# Designing an antibody Fv against a DUF7079 protein

The target is a DUF7079 domain-containing protein from Alteromonadales. Its site spans helices and loops, with acidic, basic and nonpolar side chains on offer.

Target sequence: MDFTFEQIKSRKPVWIAFSDLFLDTDVTLIYDEIAQICSESEYSIAELKEILTEEVAPVVSGNLLSIAGEWAGFNEEWLVKQITKPKTIFKSKAFYFFKPRNFGLNGYIRGHWKVLEPKILACRGDT

Starting Fv: VH: QVQLVQSGSELKKPGASVKVSCKASGYTYNTEAIHWVRQAPGQGLEWMGWILIGVGTPTYADDFKGRFVFSLDTSVSTAYLQISSLKAEDTAVYYCARSRLLIYLFEYWGQGTLVTVSS VL: DIVMTQSPLSLPVTPGEPASISCKSSQSLYDDDYNINFLAWYLQKPGQSPQLLIYWASNRASGVPDRFSGSGSGTDFTLKISRVEAEDVGVYYCKQSYEGIAFGQGTKLEIK

Predicted complex (target, then binder):
Amino acid sequence: MDFTFEQIKSRKPVWIAFSDLFLDTDVTLIYDEIAQICSESEYSIAELKEILTEEVAPVVSGNLLSIAGEWAGFNEEWLVKQITKPKTIFKSKAFYFFKPRNFGLNGYIRGHWKVLEPKILACRGDT
Amino acid sequence: QVQLVQSGSELKKPGASVKVSCKASGYTYNTEAIHWVRQAPGQGLEWMGWILIGVGTPTYADDFKGRFVFSLDTSVSTAYLQISSLKAEDTAVYYCARSRLLIYLFEYWGQGTLVTVSS
Amino acid sequence: DIVMTQSPLSLPVTPGEPASISCKSSQSLYDDDYNINFLAWYLQKPGQSPQLLIYWASNRASGVPDRFSGSGSGTDFTLKISRVEAEDVGVYYCKQSYEGIAFGQGTKLEIK
């Protein structure tokens, strides 16, 4: 998917927020912050789930393969470059989960989403 | 620095239940998993499955779907293995081990818990 | 399911002599995205919990003596001990973590 400048600007806070789920630290302490950022975005719950699973996770899940890991945060410029890279972007959740070494990654993402979805909905409440 | 300390040995009768604990120190919740490994007397190591720390999502190896339940109590940094409807063939040492998700290296092991099921 | 097959299952060794343990997987453990073989070796000494010796086929874990080495790729892996010492007695297990987790049957190393 080719991202316009406006799409990148709109997605960037969400990309950064979701990337924090893949840091080598206790990310459960930041669920409320992630949910707030997502709630303030223009994206539906379904779109947010797709951004997490199809745009962010394929780029940053490799941190889970590093012994040292990333503790402080992913570099913002690097993250945007990797997500917008035309040649290496996964187009489908099925392709991403097809890789054998990721046999536990699906549960990791689904587990976080189960917590985040109701928090995002709560932040968005009915008018 | 990381330690996994398991509960003491258990002697049970067939049909009873047992709950083995594995208390962890010094690790992060989200990027790690607690694995359970069985070793029957005189036998090799047998992976039973894992539970993802923080979100509490268990995964079971095929032979351990049913009577075996993994759980967490994050308030005390403790993972649990519960075995219901105990059979004599459940007699084994049960180990917990810690890994990072996707690396799956068992760098830290508990000392093991012997569960004996005998009439 | 990936099946791990070790040989030999029993390995009596004279102290000071080399030892070699083979581990074969039913499917390749190599991931070309990261250039990693998802194969590890563990030692269980008598009366103890298992301990990690070698990770990703050839990397020694912290504190493991350099007389231990691992090699191989894909489906064929070898653990070598250049000079066996009395403290090396125990059962050696290979473990795959490429698709699920599975251990080999174990190789019992004993001093003659």

Every structure and outcome here is computed, and none has been tested by experiment. Numbering runs sequentially along each chain. Binder residues carry VH or VL, and residues without a chain label belong to the target.

## The heavy-chain loops and their light-chain neighbors

Round 1 pairs VH L101F with VL Y55V. The CDR-H3 leucine rests on target G104 and Y108, while the framework tyrosine grazes I67. Predicted binding is reduced. The model cannot place this variant reliably, so contacts offer no explanation.

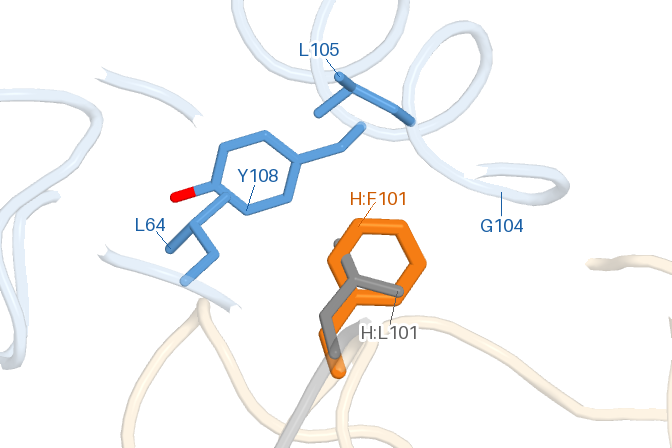
VH L101F near target G104 and Y108, with the old side chain gray, the new one orange and target residues blue. These views use one predicted model apiece and draw its polar contacts as dashes; a bond that most other predictions lack is treated as absent in the text.

Round 2 makes VH W50Y and VL G100M. The CDR-H2 tryptophan lies against F103 and G104, and the CDR-L3 glycine just reaches F103. The calculation favors the pair, which becomes the parent, the design that further mutations build on. The tyrosine makes only light contact, but the methionine packs against F103, perhaps taking over its burial.

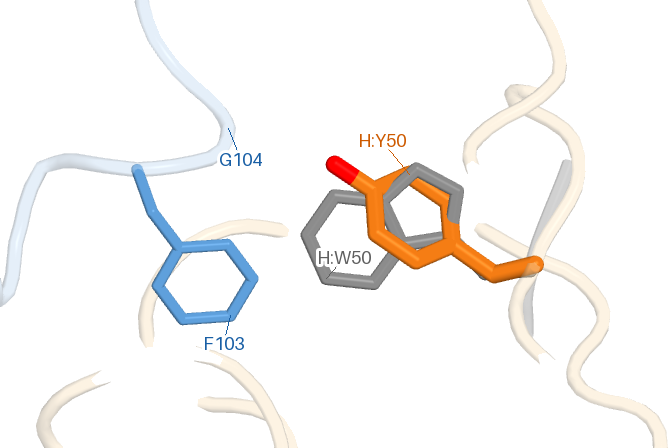
VH W50Y beside target F103 and G104.

Round 3 tries VH L52F and VH V55T in CDR-H2, where leucine meets Y108 and valine meets G111 and H112 on a target helix. The modelled interaction gets weaker, and the parent stays. The phenylalanine adds H112 and the threonine keeps the valine's partners, but VH L101 loses G104. Extra bulk or a hydroxyl may fit this helix face poorly.

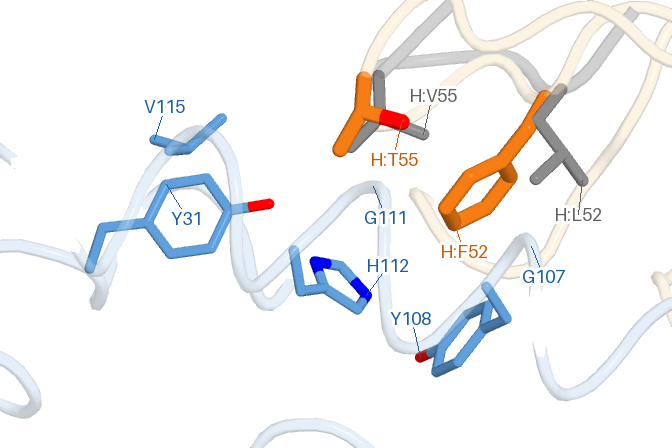
VH L52F and VH V55T near target Y108, G111 and H112.

Round 4 introduces VH L101M and VH I103N in CDR-H3. The leucine contacts G104 and Y108, the isoleucine L65 and I67. Predicted binding is improved, and both are carried forward. The flexible methionine also reaches L64, while the asparagine gives up I67 and hydrogen bonds to the backbone of L65 and S66. Either fuller packing or the pairing of exposed backbone groups could explain the gain.

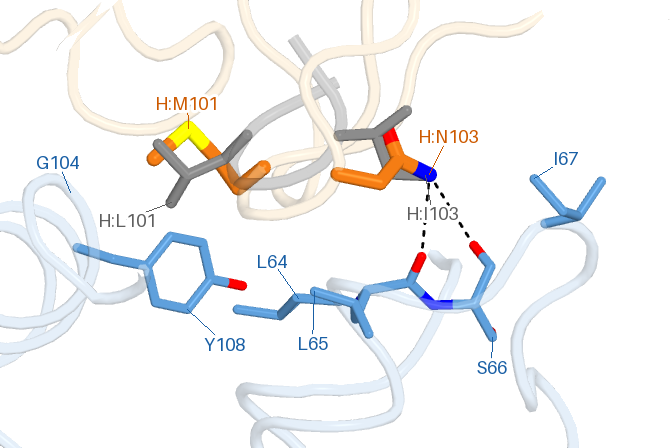
VH L101M and VH I103N with target L64, L65, S66 and Y108.

Round 5 combines VH Y29F in CDR-H1 with VH Y104N in CDR-H3. The first tyrosine lies on D24 and T25; the second contacts F103 and bonds to the G104 backbone. The pair is predicted to be neutral and is not kept. The phenylalanine retains T25, and the asparagine only brushes F103. New hydrogen bonds, such as VH N30 to D26, may offset the losses.

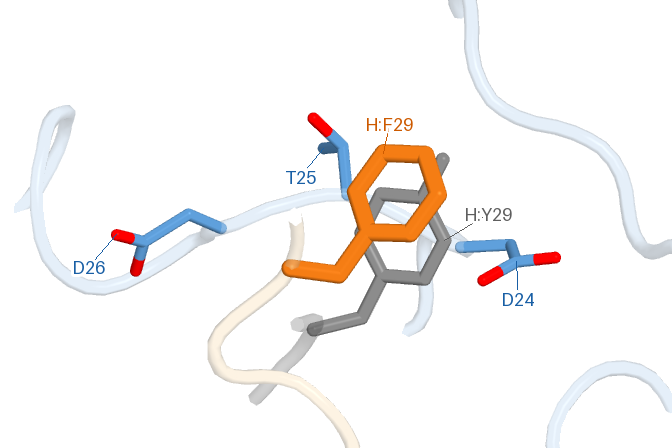
VH Y29F beside target D24, T25 and D26.

## CDR-H2 and the helix it faces

Round 6 applies VH L52F and VH V55T to the current parent, whose leucine still meets Y108 and whose valine meets G111 and H112. The calculation again disfavors them. The phenylalanine holds Y108, the threonine keeps only G111, and VH T31 loses its hydrogen bond to D24. The repeated result suggests a local misfit, though it cannot say which mutation is responsible.

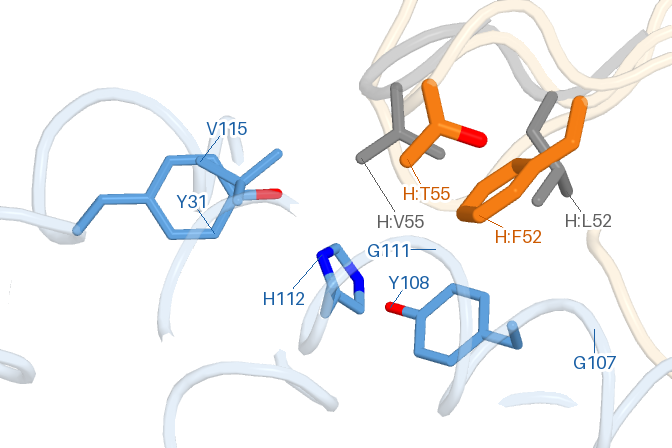
VH L52F and VH V55T facing target Y108, G111 and H112.

Round 7 makes VH Y50F and VH G54A. The tyrosine skims F103 and G104, and the glycine skims target T28. Predicted binding is essentially unchanged, so the parent stands. The phenylalanine settles against F103 and the alanine lightly touches Y31, Y108 and H112, while contacts with T25 and L105 are lost elsewhere. These effects may cancel.

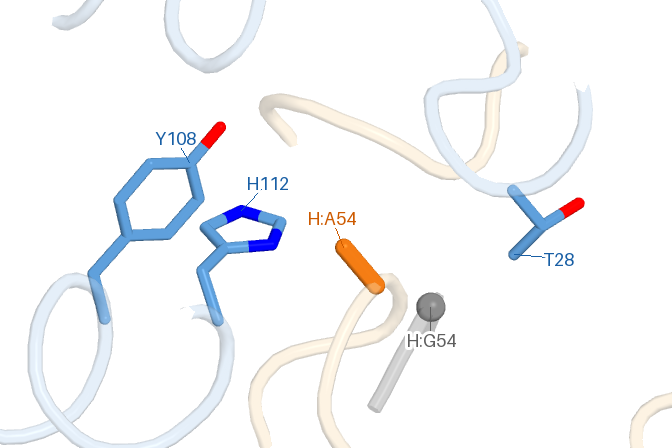
VH G54A near target T28, Y108 and H112.

Round 8 joins VH V55P to the reversion VL M100G. The valine sits on G111 and H112, the methionine on F103. By the model, this variant is more likely to bind, and it becomes the parent. The proline keeps G111, the glycine hardly reaches F103, and new packing joins VH I53 to V27 and VH N30 to I30. Proline restricts the backbone and may hold CDR-H2 in a useful shape, although its effect is not isolated.

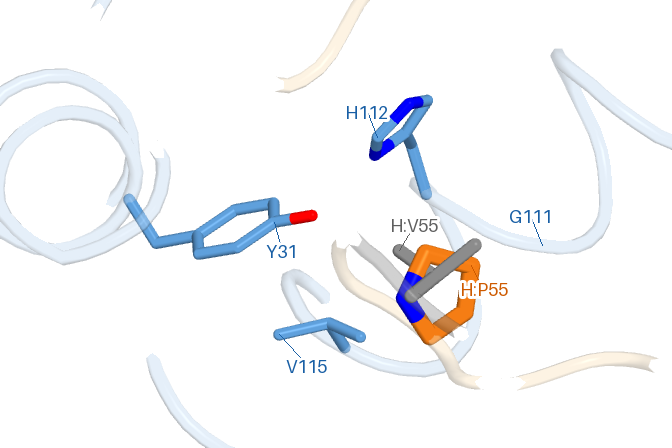
VH V55P with target Y31, G111, H112 and V115.

## CDR-L1 and the basic loop

Round 9 tests VL D33N and VL Y55K. The aspartate forms salt bridges with K99 and R101, and the tyrosine now packs against I67. The modelled interaction gets far weaker. The pose shifts, the asparagine only grazes F95, and the lysine finds no stable partner. Removing a complementary charge and placing a charge beside nonpolar I67 are both plausible costs.

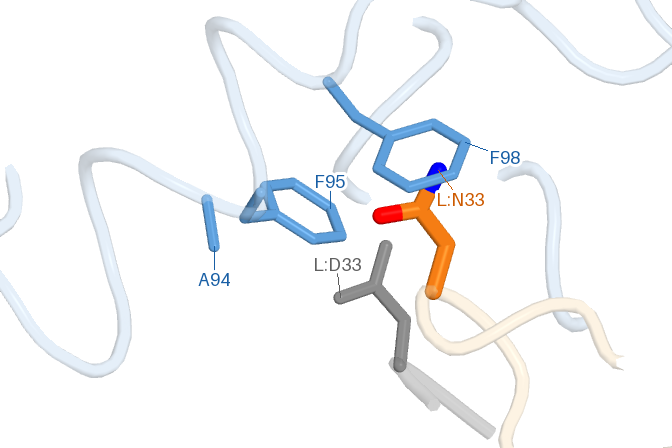
VL D33N near target A94, F95 and F98, with the old binder laid onto the new pose.

Round 10 makes VL D31G and VL Y34H. This aspartate pairs with R101, and the tyrosine lies across L65 and R101. The pair is predicted to be strongly deleterious. The glycine makes no lasting contact and the histidine keeps only L65. Both positions release R101, which probably benefits from an opposite charge and an aromatic ring alongside it.

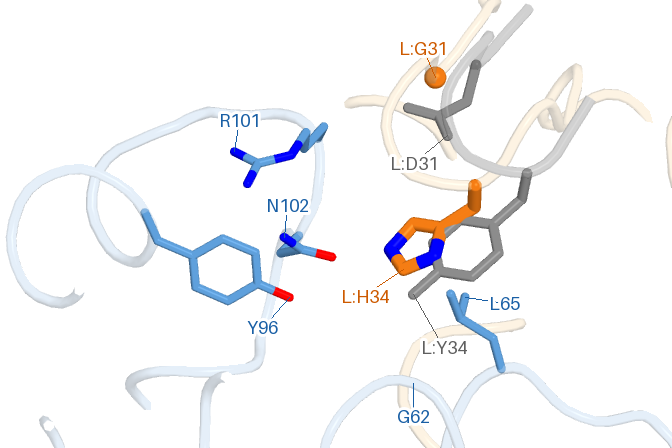
VL D31G and VL Y34H near target L65 and R101.

## CDR-H1 and the acidic loop

Round 11 brings VH Y29N and VL Y55N to the round 8 parent. The VH tyrosine covers D24, T25 and W71, and the VL tyrosine covers I67. Predicted binding is greatly reduced. VH N29 hydrogen bonds to D24, but VL N55 has no steady partner, and VH T28 and VH N30 lose bonds to the target backbone. Small amides apparently cannot replace the surface of one or both rings.

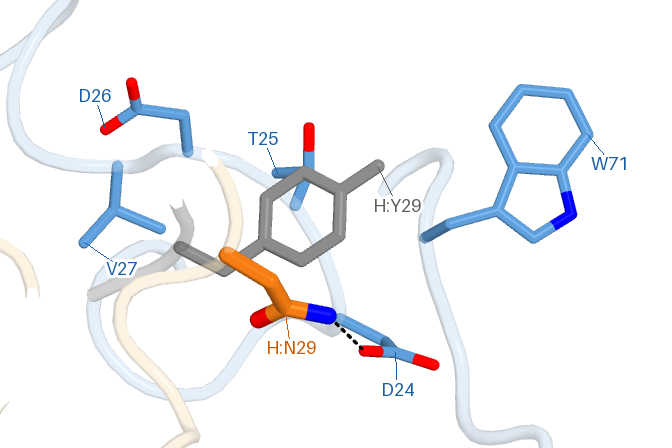
VH Y29N with target D24, T25 and W71.

Round 12 tries VH Y29R, replacing the same ring on D24, T25 and W71, together with VL E99I, whose CDR-L3 glutamate brushes P100 and F103. The calculation disfavors this variant. The arginine contacts only D24, and the isoleucine rests on P100. A positive charge near D24 seems not to repay the lost packing.

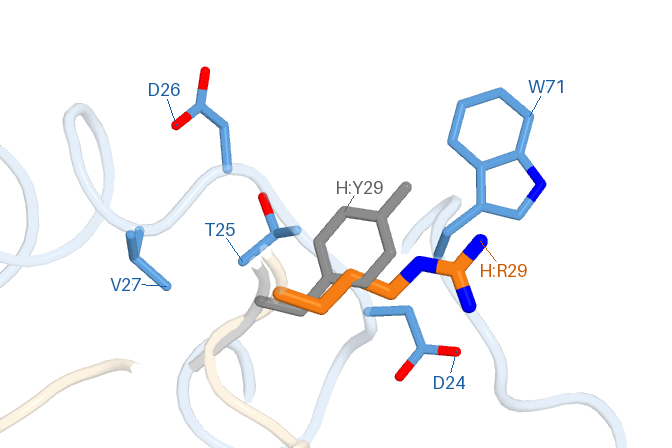
VH Y29R with target D24, T25 and W71.

## Around target R101, F103 and Y108

Round 13 makes VH P55T and VH M101L. The proline touches G111, and the methionine touches G104 and Y108. By the model, binding is far less likely. The threonine adds H112, the leucine loses G104, and CDR-H1 loses backbone hydrogen bonds to T25 and V27. These side chains may therefore influence how a neighboring loop sits.

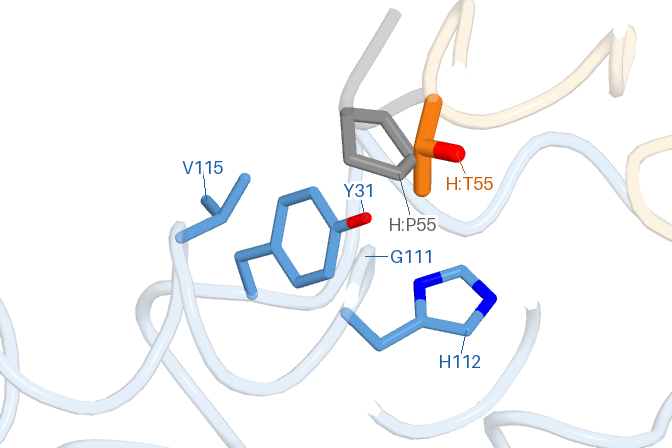
VH P55T near target G111, H112 and V115.

Round 14 pairs VH M101L with VH Y104L. The methionine lies on G104 and Y108, while the tyrosine packs against F103 and bonds to its backbone. Predicted binding falls sharply. VH L101 contacts L64, G104 and Y108, but VH L104 has no stable contact, and CDR-H1 again loses backbone bonds. The result in round 13 casts suspicion on VH M101L, especially as VH Y104N was tolerated in round 5, albeit in another parent.

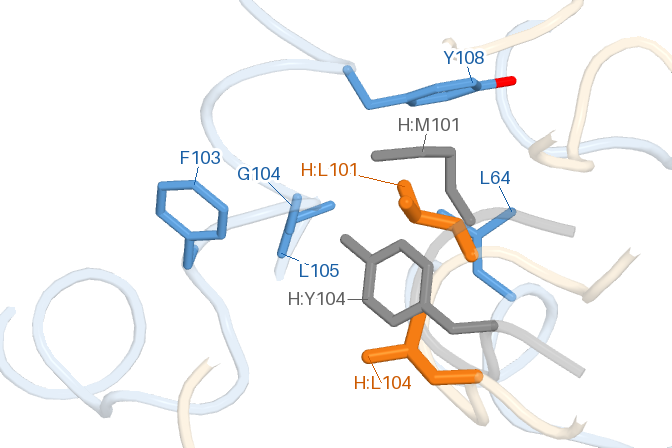
VH M101L and VH Y104L with target L64, F103, G104 and Y108.

Round 15 combines VH T57K with VL D31F. The CDR-H2 threonine just reaches G111, and the aspartate forms a salt bridge with R101. The modelled interaction gets weaker. The lysine skims G107 and G111, and the phenylalanine packs against F98 and R101, but VL D33 loses its salt bridges as well. Aromatic packing appears a poor substitute for this charge network.

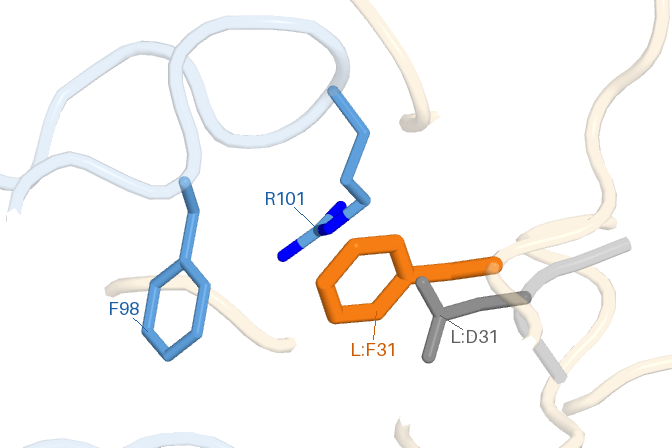
VL D31F beside target F98 and R101.

## The whole interface

The best design is the round 8 parent, with predicted binding far better than the start. It carries VH W50Y, VH V55P, VH L101M and VH I103N, and its VL is back to the starting sequence.

Final Fv: VH: QVQLVQSGSELKKPGASVKVSCKASGYTYNTEAIHWVRQAPGQGLEWMGYILIGPGTPTYADDFKGRFVFSLDTSVSTAYLQISSLKAEDTAVYYCARSRMLNYLFEYWGQGTLVTVSS VL: DIVMTQSPLSLPVTPGEPASISCKSSQSLYDDDYNINFLAWYLQKPGQSPQLLIYWASNRASGVPDRFSGSGSGTDFTLKISRVEAEDVGVYYCKQSYEGIAFGQGTKLEIK

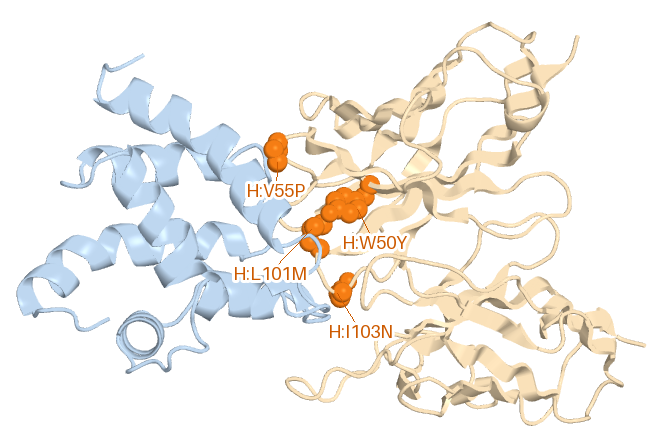
The final complex, with the target pale blue, the binder pale orange and side chains that differ from the start as orange spheres.

The predictions favor complementary charges: aspartates at VL 31 and VL 33 facing the basic loop of K99 and R101, with VL Y34 alongside. VH R100, which was never varied, pairs with target D24. In CDR-H3 they favor a flexible nonpolar methionine at VH 101 against G104 and Y108, together with an asparagine at VH 103 that bonds to the S66 backbone. Along the helix they favor leucine at VH 52 and proline at VH 55, and elsewhere aromatic rings at VH 29, by the acidic loop, and VL 55, on I67.

The disfavored variants remove the CDR-L1 acids, replace those rings with nonaromatic side chains, put threonine at VH 55, or put phenylalanine at VH 52 or VH 101. Returning VH 101 to leucine also fares badly. Because mutations came in pairs, each single-position preference remains an inference.